# Design review: a nanobody against a Methylococcales copper-binding protein

The site on this copper-binding protein from Methylococcales posed a mixed chemical problem. Its strands and loops placed exposed hydrophobic side chains among lysines and acidic residues, so a binder had to cover the nonpolar surface without stranding charges away from water. All structures and binding outcomes here were computed, and none was measured.

Target sequence: MYKMMTVAFMALLAMGTAQATEHHSGHGGGAMGGGGGGGACMKPKLAKFFPENMATAAPESEISFVVININHPDQIEVTIKGIEVEAQAEFKDPFYLVKAKLPASLRNTVARINVKVNAKSPHCENTAGWLVKISE

Starting nanobody: EVQLVESGGGLVQAGGSLRLSCAASGFTVSDYFMGWYRQAPGKQRVVVASIGDEGFGQYANSVKGRFTISRDNAKNTVYLQMNSLKPEDTAVYYCARLAFENTRFSRSWGQGTQVTVSS

This is the structural model for those sequences.
């Protein structure tokens, strides 16, 4: 049952951050979690972050990314400048396409988008993060 | 114009091997995720393998250890090496380009190639 990704308490394990994808010169940076598996549990992959790291975005506009190697969309948590946001995940085999809106309270600021993919085993967890500049 | 042309399908005995090819034109395969999907009679089309722009493959559980996705960037071609084939692998196999544009996702398909695995 997909619950709009308001995930349980997760996961407070600060796993670090991952870099935003492609033609960015900024950061986003961070490590993927350790371990990786074959077989039943593979480390999730996070990719195709939109908008790009350090891009300017309008208030309340949509952000997105894809997640591979997860079993349930409820594994995904999104926070933006520390605010837990409701995310919609749609299965687009083999990906989950995840979308969320920037919170209305964020304007004229730089916000870090943090994504955590939870799992029963730590080696099958991952995180990513990138920055957006929210205009007025 | 995006075009994907699959080849290499055919009839093979269980336990045998086939190598499928997907020749692409109108785009560069290394710029996109690419996938191999299959559709068995009476079933929905499902992914069996995908390869990201970084070159790593991902596999459906039913084919792990038997199938390998790869690409040759110089030939702009994606491959599916299928080993230890089983009758359950009988399907039309399709190559797809997996495109992400802003918040939108789309697939562009080839025409498919039939794989038939006899017992």
């Amino acid at each position: 049952m997909y619950k709009m990704m308001t995930v349980a308490f997760m996961a407070l394990l600060a796993m670090g951050t991952a870099q935003a994808t492609e033609h960015h010169s900024g950061h986003g940076g961070g490590a993927m979690g350790g371990g990786g598996g074959g077989g039943a549990c593979m480390k999730p992959k996070l990719a195709k972050f939109f908008p790009e790291n350090m891009a300017t975005a309008a208030p309340e506009s949509e952000i997105s990314f894809v997640v591979i190697n997860i079993n349930h969309p409820d594994q995904i948590e999104v926070t933006i400048k520390g605010i837990e946001v409701e995310a919609q995940a749609e299965f687009k085999d083999p990906f989950y396409l995840v979308k969320a809106k920037l919170p209305a309270s964020l304007r004229n600021t730089v916000a870090r988008i943090n994504v955590k993919v939870n799992a029963k085993s730590p080696h099958c967890e991952n995180t990513a993060g990138w920055l957006v500049k929210i205009s007025e | 114009e995006v075009q994907l042309v699959e080849s290499g399908g055919g009839l093979v005995q269980a336990g045998g091997s086939l190598r499928l090819s997907c020749a692409a034109s109108g785009f560069t395969v290394s710029d996109y995720f690419m996938g191999w999907y299959r559709q068995a009679p009476g079933k929905q089309r499902v992914v069996v393998a995908s390869i990201g722009d970084e070159g790593f493959g991902q596999y459906a559980n039913s084919v792990k250890g038997r199938f390998t996705i790869s690409r040759d960037n110089a030939k702009n071609t994606v491959y599916l090496q299928m080993n230890s084939l089983k009758p359950e692998d009988t399907a039309v196999y399709y190559c797809a380009r997996l495109a992400f544009e802003n918040t939108r996702f789309s697939r562009s398909w080839g025409q498919g190639t039939q794989v038939t695995v006899s017992s």

Residues are numbered sequentially along each chain, without an antibody numbering scheme. Each design made one change to the reference, meaning the best design up to that point.

## CDR3 across the strands and the D93 loop

The T103H design was predicted to bind far less avidly than the starting reference. Binder T103 had nestled among target F50, E62, S64 and K99, with a hydrogen bond to E62 and a backbone hydrogen bond to K99. The variant could not be placed reliably, but an imidazole ring was probably too large for that niche.

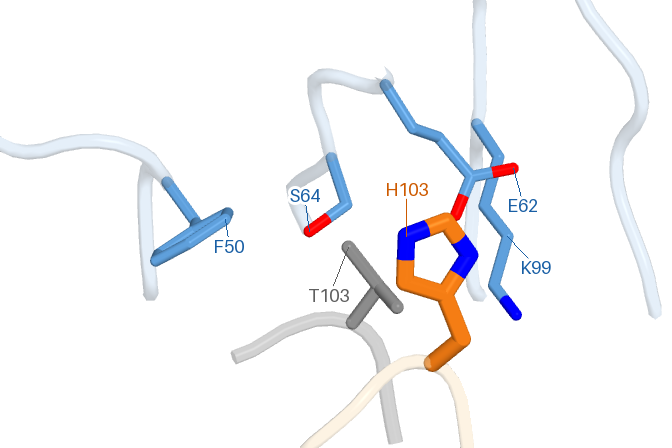
T103H overlaid on the earlier pose, with the old side chain gray, the new one orange, and target F50, E62, S64 and K99 blue. These views use one predicted model apiece and draw its polar contacts as dashes; a bond that most other predictions lack is treated as absent in the text.

Modelled binding after R107Q was much weaker. Binder R107 had donated a hydrogen bond to the backbone of target D93. No dependable complex emerged with glutamine, which can also donate hydrogen bonds but may have lacked the reach or geometry of arginine.

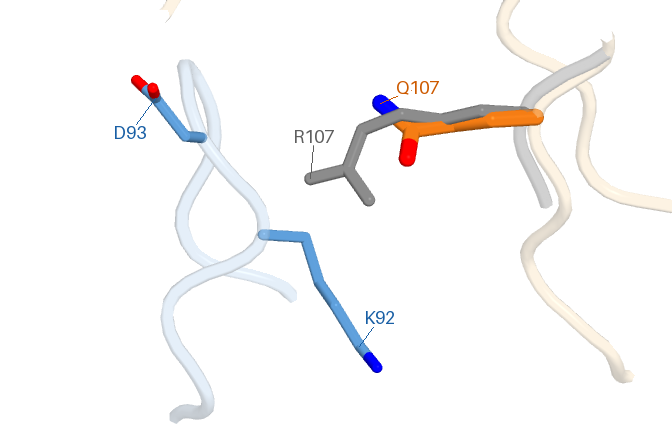
R107Q overlaid on the earlier pose, beside target K92 and D93.

The computed effect of N102L on binding was negative. Binder N102 had rested against target F50 and made a backbone hydrogen bond to S64. Leucine might have seemed a natural partner for the aromatic ring, yet the binding mode became uncertain, perhaps because its bulk fitted this part of the loop poorly.

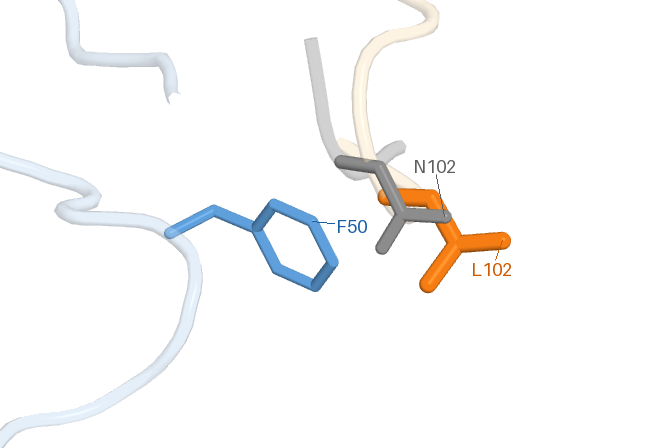
N102L beside target F50.

## CDR1, CDR2 and the target's lysines

In silico, the affinity of the D31S design was on par with the reference. Binder D31, in CDR1, had only grazed target K48, and serine made no lasting contact. The nanobody shifted and its F33 left target I68 at no evident cost. The change was not carried forward.

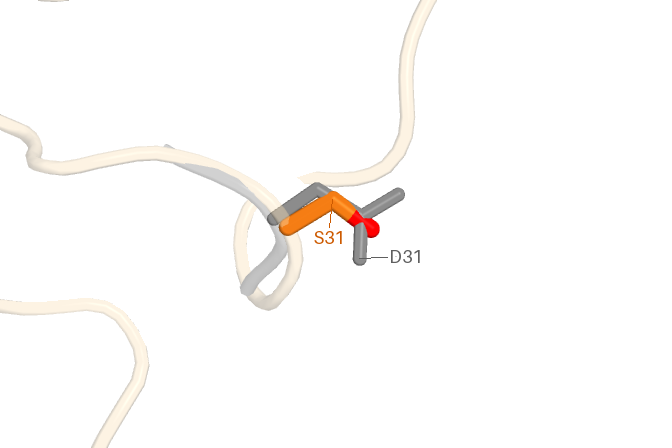
D31S, with no target residue close enough to be drawn.

For E54T, predicted binding was down. Binder E54, in CDR2, had formed a salt bridge with target K45, which a short, neutral threonine could not reproduce. That loss was a plausible cause, although the variant's placement was too uncertain to confirm it.

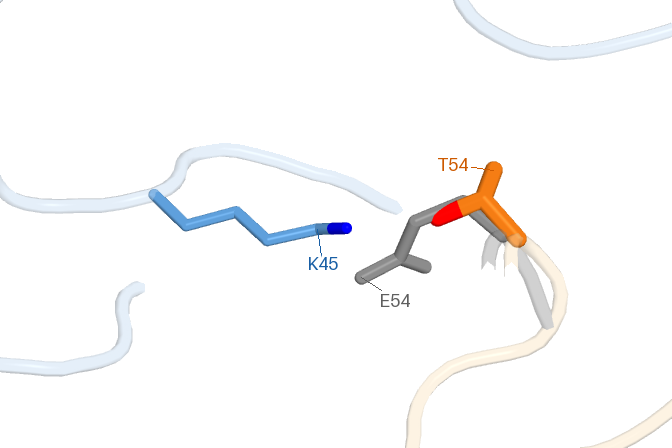
E54T overlaid on the earlier pose, beside target K45.

Against the target, the E54Q design was predicted to perform far worse than the reference. Glutamine kept roughly the shape of glutamate, which suggested that the charge facing target K45 mattered in this background. With no trustworthy structure for either variant, the contacts could not explain why glutamine fared worse than threonine.

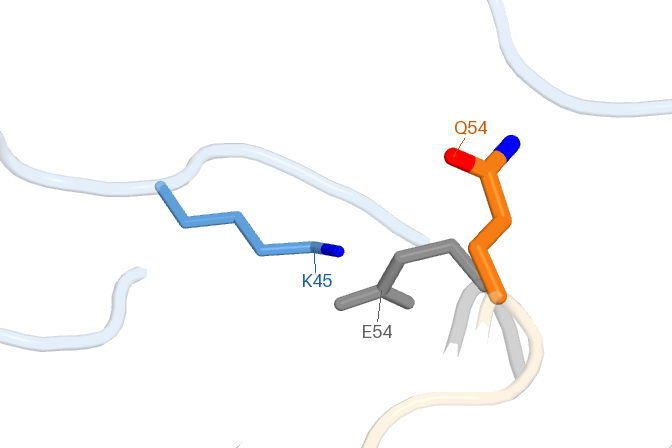
E54Q overlaid on the earlier pose, beside target K45.

## CDR3 around F50, F95 and D93

The N102G design was expected to bind more avidly, and it became the reference. Where asparagine had packed against target F50 and bonded to S64, glycine only brushed both, and the nanobody settled into a new position. Together with the leucine result, this suggested that room or backbone freedom was worth more here than side-chain contact.

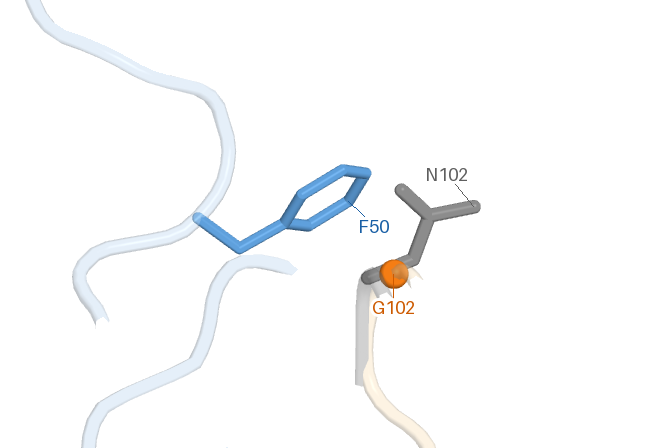
N102G beside target F50, with the old binder overlaid on the new pose.

Predicted binding after F105R was much weaker. Binder F105 had lain against target K92 and F95, where a phenyl ring can meet both the hydrocarbon stem of a lysine and another aromatic ring. Arginine gave no well-defined complex, possibly because it removed that packing and brought a positive charge close to K92.

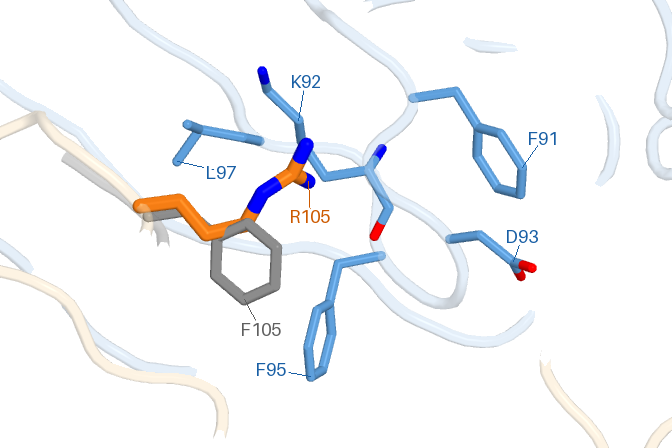
F105R overlaid on the earlier pose, among target F91, K92, D93, F95 and L97.

The modelled effect of R107A was strongly negative. Alanine had no side-chain donor to replace the hydrogen bond to the backbone of target D93. As with glutamine, the nanobody could not be positioned with confidence, consistent with arginine serving as an anchor.

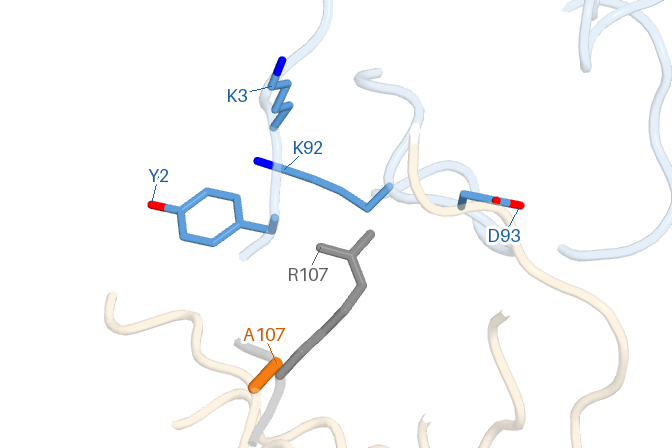
R107A overlaid on the earlier pose, near target K92 and D93.

In silico, the affinity of the L98D design improved, and it became the reference with N102G retained. Binder L98 had packed against target F95, whereas aspartate scarcely reached it. As the complex readjusted, binder T103 gained contact with target I63, and binder F105 with target L97. The benefit was therefore probably indirect, arising from how the rest of CDR3 sat on the strands.

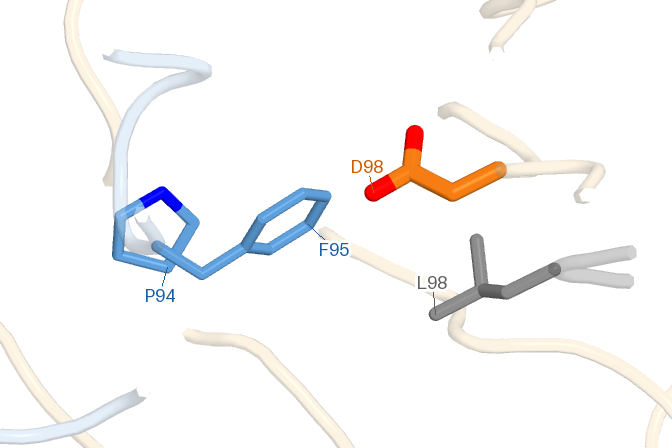
L98D beside target P94 and F95.

For R107K, computed binding was sharply down. Lysine kept the positive charge but made only glancing contact with target D93, without the backbone hydrogen bond. In the shifted complex, binder D98 moved against target F95 and binder T103 lost target I63. Charge alone appeared unable to replace the flat guanidinium group and its several donors.

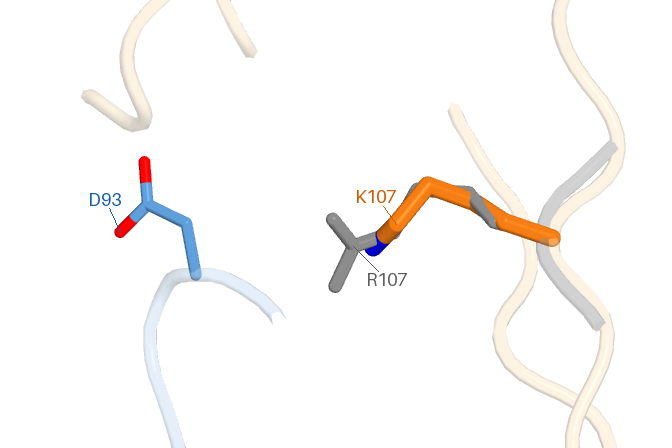
R107K beside target D93, with the old binder overlaid on the new pose.

The R107H design was predicted to perform far worse than the reference. Its binding mode was unresolved, but histidine was probably too short to reach the backbone of target D93 as arginine had. Neither polar, small, cationic nor aromatic replacements had served at this position.

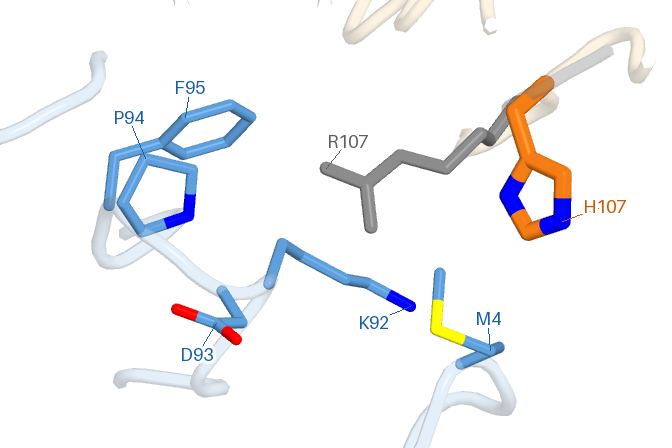
R107H overlaid on the earlier pose, near target K92, D93, P94 and F95.

## CDR2 and the aromatic side of CDR3

The F56E design was expected to bind about as well as the reference, and it was not kept. Binder F56, in CDR2, had made no persistent contact, while glutamate formed a salt bridge with target K45. Binder E54 lost its own bridge to that lysine, so the new pairing seemed merely to replace the old. Binder T103 also traded packing against target I63 for K99 as the nanobody moved.

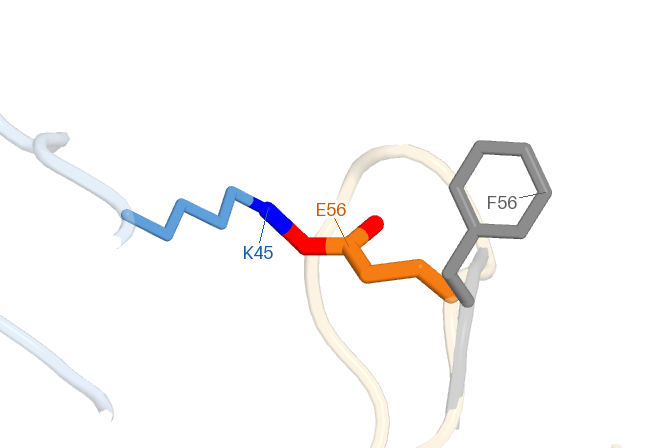
F56E beside target K45, with the old binder overlaid on the new pose.

Modelled binding after F105T was weaker. In CDR3, threonine still met target K92 and L97 but no longer reached F95. Binder V47, in the framework, lost its backbone hydrogen bond to target D93, while binder T103 exchanged target I63 for K99 and binder D98 moved against F95. Alongside the arginine result, this pointed to a need for a large nonpolar side chain at position 105.

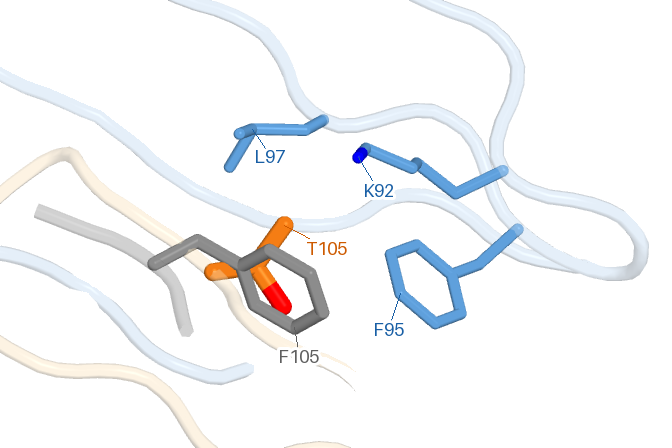
F105T among target K92, F95 and L97.

The predicted effect of G57L was positive, and the design became the reference. Neither glycine nor leucine at this CDR2 position held a steady contact with the target. Instead the nanobody shifted, bringing its F56 against target K45 and I68, and its Q58 against I68. Leucine may have restricted the loop to a shape that presented these neighbours better. The bridge from binder E54 to K45 disappeared, so it was apparently dispensable in this arrangement.

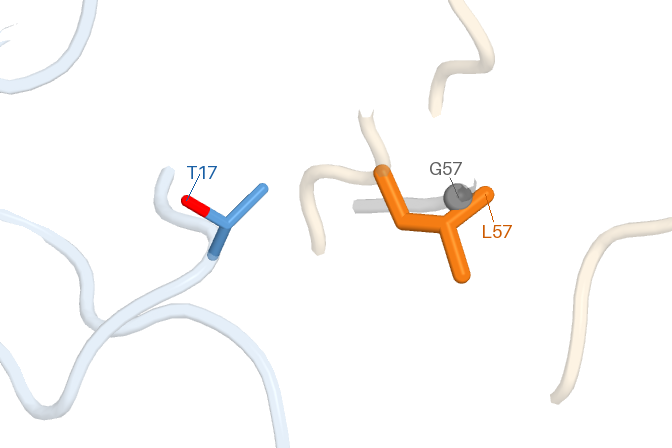
G57L with target T17.

## The interface as a whole

The best design was G57L+L98D+N102G. It had a confidently modelled interface and was predicted to bind far better than the starting nanobody.

Final nanobody: EVQLVESGGGLVQAGGSLRLSCAASGFTVSDYFMGWYRQAPGKQRVVVASIGDEGFLQYANSVKGRFTISRDNAKNTVYLQMNSLKPEDTAVYYCARDAFEGTRFSRSWGQGTQVTVSS

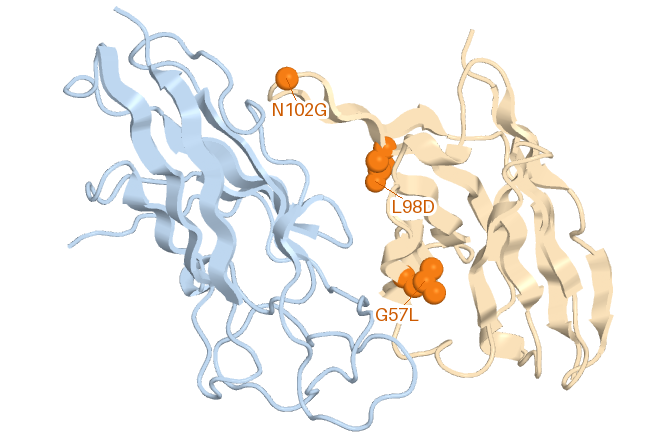
The final complex, with the target pale blue, the binder pale orange and the side chains changed by G57L+L98D+N102G as orange spheres.

The predictions favored a binder anchored through CDR3, with arginine at 107 for the backbone of target D93, a small hydroxyl-bearing threonine at 103 for E62, and phenylalanine at 105 across K92, F95 and L97. Other contacts were never varied: binder F33 and F100 covered target K48, V66 and F95, binder D53 paired with K48, and framework Y37 and V47 held the target's D93 loop.

Around those anchors, the predictions favored glycine at 102, aspartate at 98 and leucine at 57, which made little direct contact and probably helped seat the loops. They disfavored added bulk at 102 or 103, loss of the ring at 105, and every replacement tried at 107, including lysine. They also disfavored neutralizing position 54 while it was the partner of target K45, which in the best design lay against binder F56 instead.